Student: The target is an alpha/beta hydrolase fold-3 domain-containing protein from Papaver somniferum.

Target sequence: MEDPKTGVSSKDVIVTHETGVPSRIYLPKLTQQQEQLNKRFPLLLYFHGGAFCAQSPASPIYHNYVSSLVAEANVVAVSVGFRLVPEHHLPVAYDDSWGAIEWVLSHSTGHGSESWLNNYVDYNRVFMAGDSSGANISHNMAMRLARTHQEKQVLF

Starting nanobody, numbered sequentially: QVQLVESGGGLVQAGGSLRLSCAASGILSRFLFMAWYRQDPGKQRALVARISIDGRTYYDDSVKGRFTISRDNAKNTVHLQMNSLKPEDTAVYYCNAFDLEELKSYWGQGTQVTVSS

The predicted pose of the binder on its target:
């Protein structure tokens, strides 16, 4: 899918069949020079709001927001899909979000299932953001990453 | 630096089993996840199974129910138990580990698995 105003491309992907919730990947419009140089972009992982019970990456408010952010900031973005309450009680949304982060990072090998994540991402520049409940998820994910680093130092 | 060393490959008849092992040496690092990839002739490497540091697993659909990944975080080792092997499983199998501190993957040298009909 391509936004005619910005040239930003997007597509839906299923991270795991177990969750069944699509995430949406965004690629900024490539210039001819950027394609020839195999340009890599920073990666933004975005977590939508909606009080853990509403919205999705496909919701127009979030699609339009993330698409505009990609166009202005020149990043590759993944708007993360996660399962919602009440059908799926917390911590399911946090676990789904964490699984999506691991799935995205596994593409740093260049051998992931998603060519945009293999080819256009600079895995030295990864950022997370979100609004409302999504900001809470983003913070939780940052804390999990920090705790993983600290556990390396506490073992003895 | 970090080195990954695979073992356990070989020749086996269809329906048989093999257990692959991979050990990391060098600086004691905590890998966010460890994985097995395989490369069919003429194709790119593809994920077979991944296991994160907290024990969560993922399997490619082609191996679900037949392969089991496990890891020992204290020894930085990962294993792949391969049961009910098929000729289609013939490939070079590569160990992979993702280092969160450096935000990059390390690869083993690969081990050949050959499944005869």

Tutor: The structures and effects we discuss are a model's predictions, plausible but never measured.

Student: What happens in the first trial, R30D/R56I?

Tutor: Predicted affinity is lower. In the parent, Arg30 of CDR1 grazes the target's Glu151, Lys152 and Leu155, while Arg56 of CDR2 grazes its Trp98 and Gly99. The variant has no reliable pose. Aspartate near Glu151 could be repelled, but either swap may be responsible.

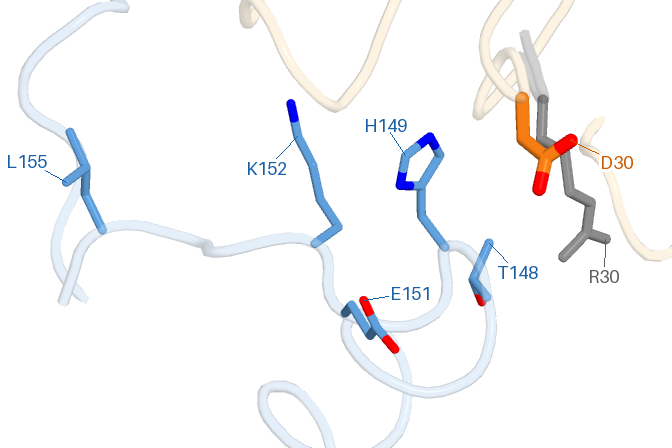
R30D near target Glu151, Lys152 and Leu155, with the old side chain gray, the new one orange and target residues blue. These views use one predicted model apiece and draw its polar contacts as dashes; a bond that most other predictions lack is treated as absent in the text.

Student: What about F33I/R56G?

Tutor: Predicted affinity falls sharply. Phe33 in CDR1 lies against Glu102, Leu105 and Ser106 of a target helix. Isoleucine offers less surface, and glycine removes the side chain at 56 altogether. With the variant's placement uncertain, their effects cannot be separated.

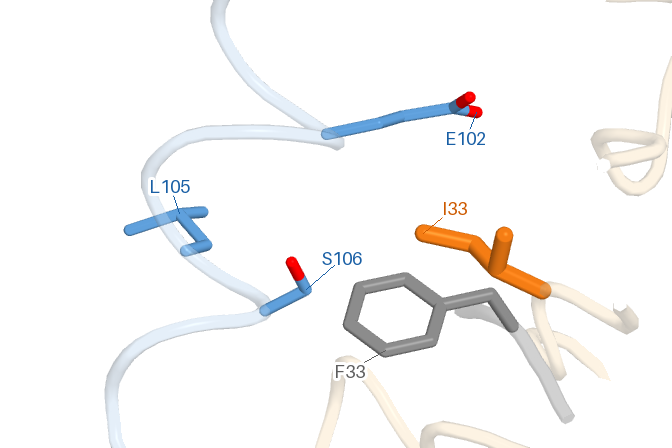
F33I beside target Glu102, Leu105 and Ser106.

Student: And F98I/E101D, in CDR3?

Tutor: The calculation strongly disfavors it. The binder's Phe98 rests on target Leu105, and its Glu101 on target His149. Both replacements are shorter and might not reach their partners, though no dependable pose confirms this.

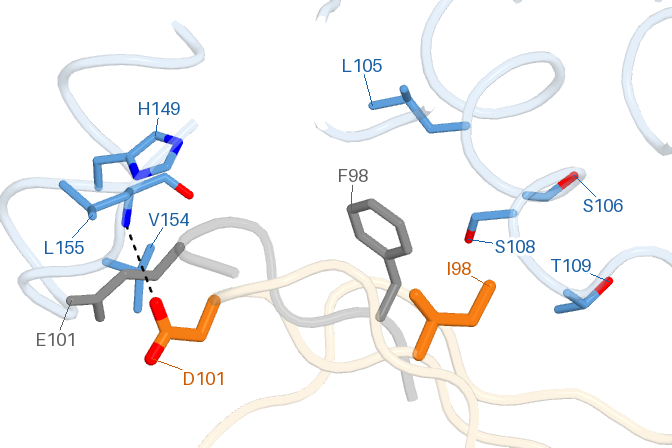
F98I/E101D with target residues including Leu105 and His149.

Student: How does L28I/R56F fare?

Tutor: It is expected to reduce affinity greatly. Leu28 in CDR1 contacts target Phe156, and isoleucine branches closer to the backbone. Phenylalanine at 56 trades a flexible, charged side chain for a rigid ring. The model cannot place this variant, so the cause stays open.

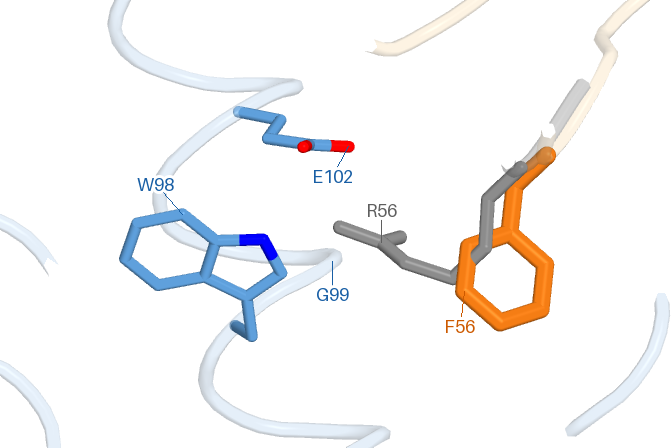
R56F near target Trp98, Gly99 and Glu102.

Student: What does L32F/R56H do?

Tutor: Predicted affinity is much lower, and the binding mode is unresolved. Leu32 in CDR1 sits against target Trp98, where phenylalanine may be too bulky. Histidine also gives up the reach and most of the charge of Arg56.

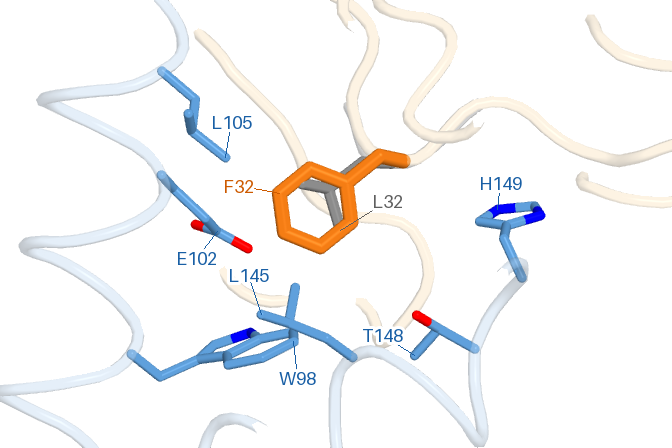
L32F among target residues including Trp98, Glu102 and Leu145.

Student: Suppose the swaps are R56K/F98L?

Tutor: They are predicted to be strongly deleterious, again without a trustworthy pose. Lysine keeps the charge at 56, while leucine removes the ring lying on target Leu105. Every Arg56 replacement so far has fared poorly, but always alongside another swap, and its light contacts offer little explanation.

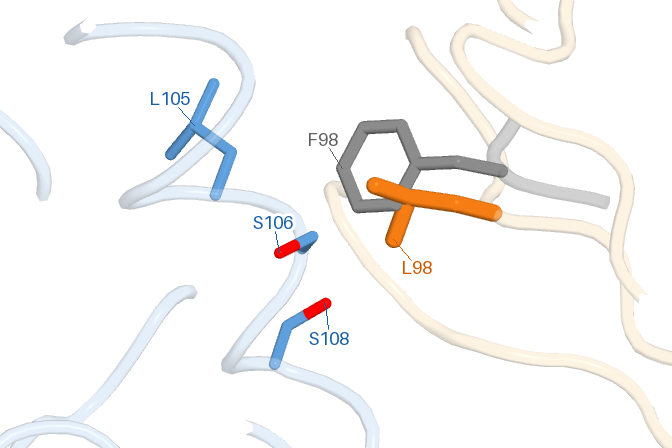
F98L near target Leu105, Ser106 and Ser108.

Student: What about S52F/S105Y?

Tutor: Predicted affinity drops steeply. Ser52 in CDR2 brushes target Glu102, and Ser105 in CDR3 brushes target Ser108 and Thr109. There may be no room for a ring at one or both sites, although the variant's position is too uncertain to tell.

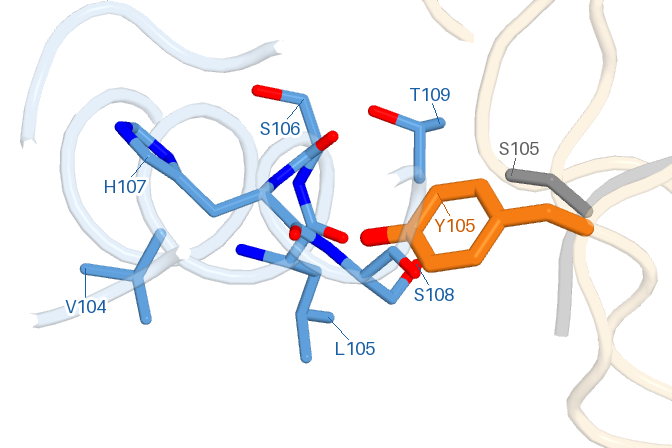
S105Y laid onto the parent's pose, near target Ser108 and Thr109.

Student: And L100W/L103R, in CDR3?

Tutor: Predicted affinity rises greatly, and this becomes the parent. Leu100 contacted the target's Leu145, Thr148 and His149. Trp100 keeps Leu145 and instead reaches Leu105 and Val126, a hydrophobic patch that plausibly suits a broad ring. Leu103 only skimmed target Tyr123, whereas Arg103 lies against both Tyr123 and Asn124. In CDR1, Ser29 gains contact with target Lys152, and Leu32 with target Leu145. Either swap could contribute.

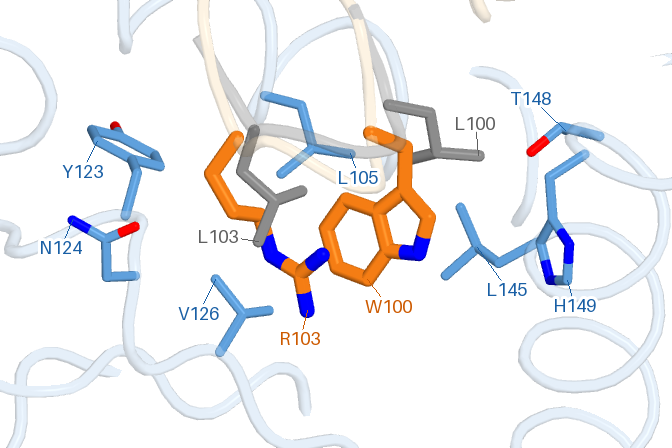
L100W/L103R with target residues including Leu105, Tyr123, Asn124, Val126 and Leu145.

Student: What comes of F98Y/D99L?

Tutor: The calculation favors it, so both swaps are carried forward. The binder's Tyr98 rests on target Leu105 just as phenylalanine did, and neither Asp99 nor Leu99 has a steady target contact. The contacts don't explain the gain, though removing a charge might affect the shape of CDR3.

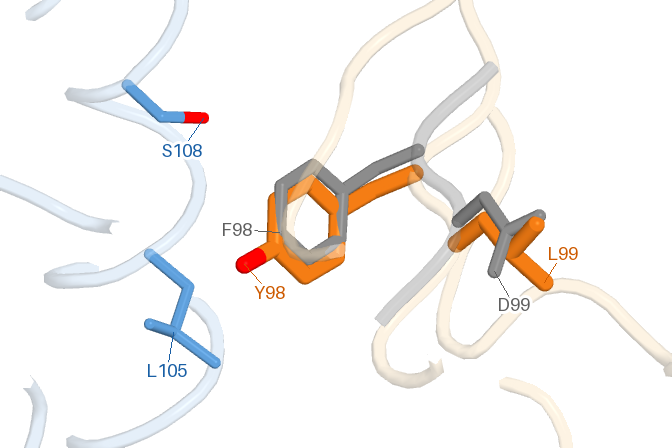
F98Y/D99L near target Leu105 and Ser108.

Student: How about S52K/R103Y?

Tutor: Predicted affinity is far lower. In this parent, Ser52 hydrogen-bonds to target Glu102, and Arg103 contacts target Asn124. The variant has no settled pose. Lysine might seem a good partner for glutamate, but like phenylalanine earlier, it may be too large here. Losing Arg103 could also matter.

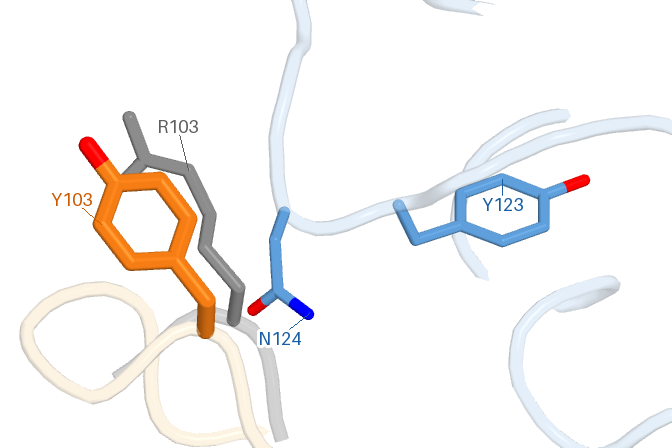
R103Y laid onto the parent's pose, near target Tyr123 and Asn124.

Student: What happens with Y58L/W100I?

Tutor: This pair is expected to reduce affinity. Tyr58 in CDR2 has no steady contact in the parent, and Leu58 only grazes target Thr16. Ile100 touches target Leu145 and His149 but gives up Leu105 and Val126, while the binder's Leu32 loses target Leu145. Isoleucine thus resembles the original leucine, suggesting that the patch needs a larger side chain, although position 58 changed too.

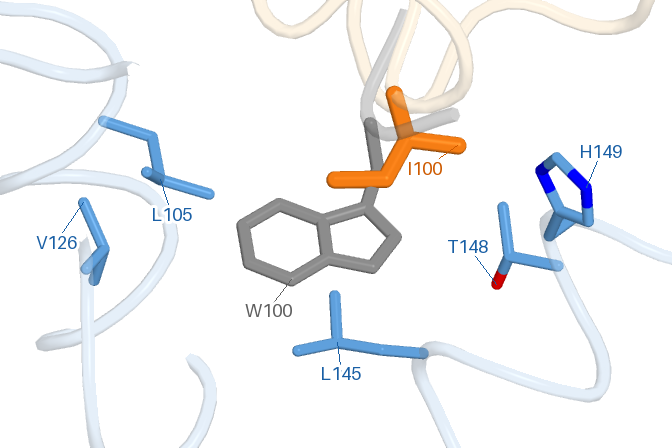
W100I with target Leu105, Val126, Leu145, Thr148 and His149.

Student: And D54E/R103D?

Tutor: It is heavily disfavored by the calculation, with no credible pose. Asp54 in CDR2 lightly touches target Trp98 and Arg144, and glutamate lengthens it. Aspartate at 103 shortens the side chain beside target Asn124 and reverses its charge. Both trials replacing Arg103 fare badly, which hints at its value without isolating it.

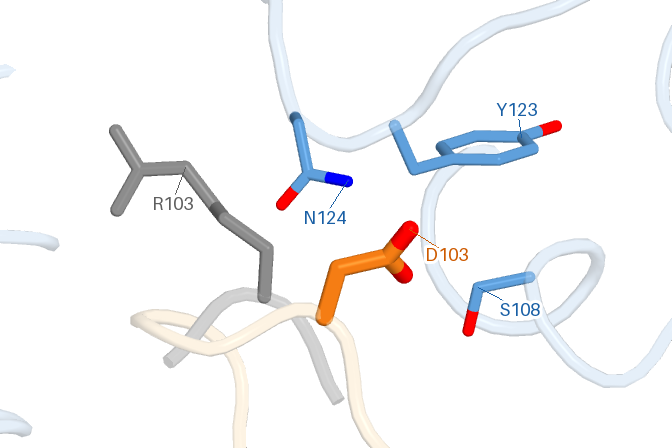
R103D near target Ser108, Tyr123 and Asn124.

Student: What does D54N/Y98F do?

Tutor: It is predicted to be neutral, so the parent stays. Asn54 still brushes target Trp98 but no longer Arg144, and the binder's Phe98 keeps target Leu105. The binder's Arg103 gains target Tyr123, and its Ser105 hydrogen-bonds to target Ser108, for no net benefit. Unless the swaps offset each other, neither the charge at 54 nor the hydroxyl at 98 matters much.

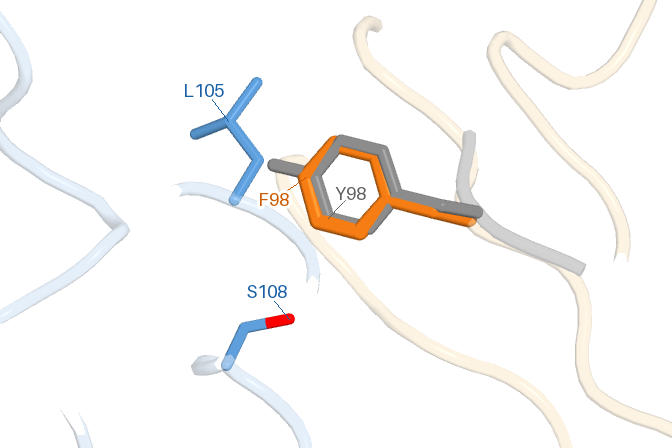
Y98F beside target Leu105 and Ser108.

Student: How does F33I/Y98F compare with the parent?

Tutor: Predicted affinity falls. Ile33 keeps the same target partners, Glu102, Leu105 and Ser106, while Phe98 touches target Leu105 and Ser108, and Arg103 gains target Tyr123. The binder's Asp54 forms a hydrogen bond to target Trp98 but also comes close to the like-charged target Glu102. Since Y98F was part of a neutral pair, F33I is the likelier cause, perhaps because isoleucine covers the helix less fully.

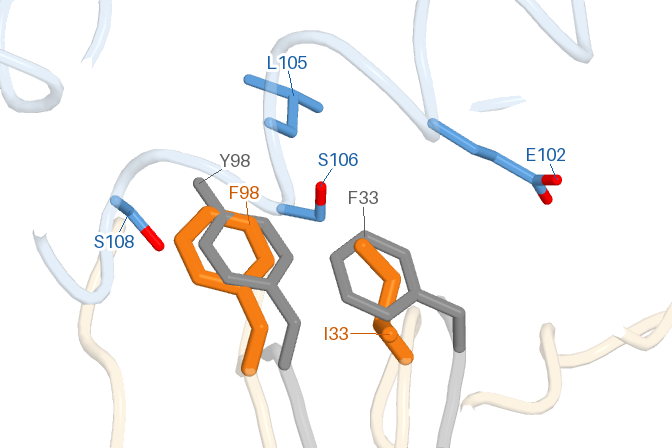
F33I/Y98F with target Glu102, Leu105, Ser106 and Ser108.

Student: What about Y59W/E102D?

Tutor: It is expected to enhance affinity, and both swaps are kept. Neither Tyr59 nor Trp59 in CDR2 steadily contacts the target, and Asp102 in CDR3 only skims target Asn124, as glutamate did. Elsewhere, framework Arg45 gains a backbone hydrogen bond to target His111, and Tyr58 settles against target Thr16. The benefit may therefore be indirect, and neither swap can take the credit alone.

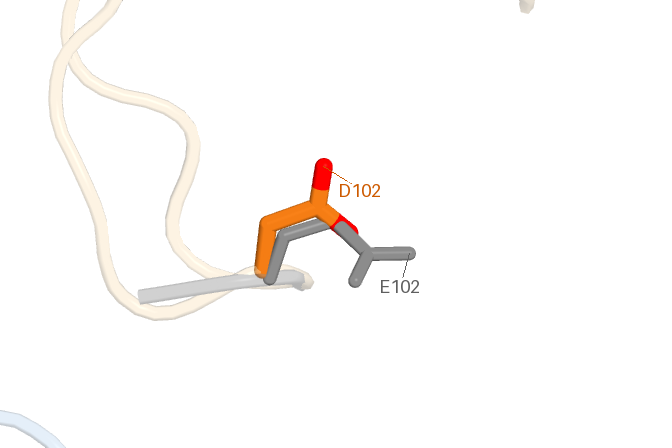
E102D in the binder, with no target residue close enough to be drawn.

Student: Which design is best overall?

Tutor: The one carrying Y59W/F98Y/D99L/L100W/E102D/L103R. Its predicted affinity is far higher than the starting nanobody's, and its interface is modelled with confidence.

Final sequence: QVQLVESGGGLVQAGGSLRLSCAASGILSRFLFMAWYRQDPGKQRALVARISIDGRTYWDDSVKGRFTISRDNAKNTVHLQMNSLKPEDTAVYYCNAYLWEDRKSYWGQGTQVTVSS

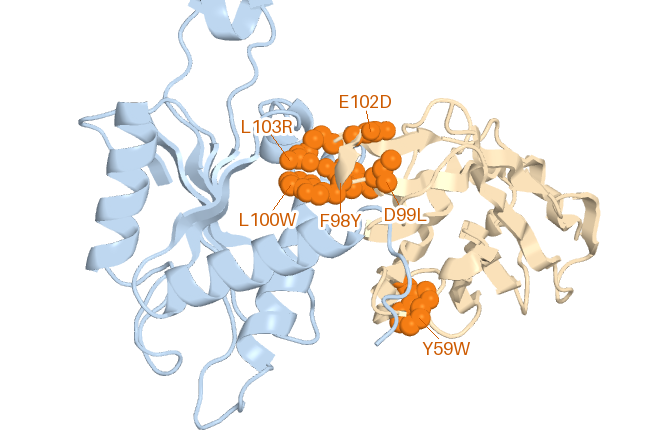
The final complex, with the target pale blue, the binder pale orange and side chains that differ from the start as orange spheres.

Student: So what does this target want from a binder?

Tutor: The predictions favor broad hydrophobic coverage around target Leu105. That means tryptophan at binder position 100, reaching target Val126 and Leu145 as well, phenylalanine at 33, and either aromatic ring tried at 98. The binder's Leu32 adds contact with target Trp98, Glu102 and Leu145.

Around this core, they favor a small hydrogen-bonding serine at 52, facing target Glu102, and arginine at 30, which in the final design forms a salt bridge with target Glu151 and a backbone hydrogen bond with target Thr148. The binder's Glu101 rests on target His149, and framework Tyr37, Arg45 and Trp107 gather around target His111. Arg56, now against target Asp95, looks worth keeping. So does Arg103, though it is not among the final design's firm contacts.

The calculations argue against aliphatic replacements for the rings at 33, 98 and 100, bulk at 52, and acidic residues at 30 or 103. Because every trial pairs two swaps, each of these preferences remains an inference.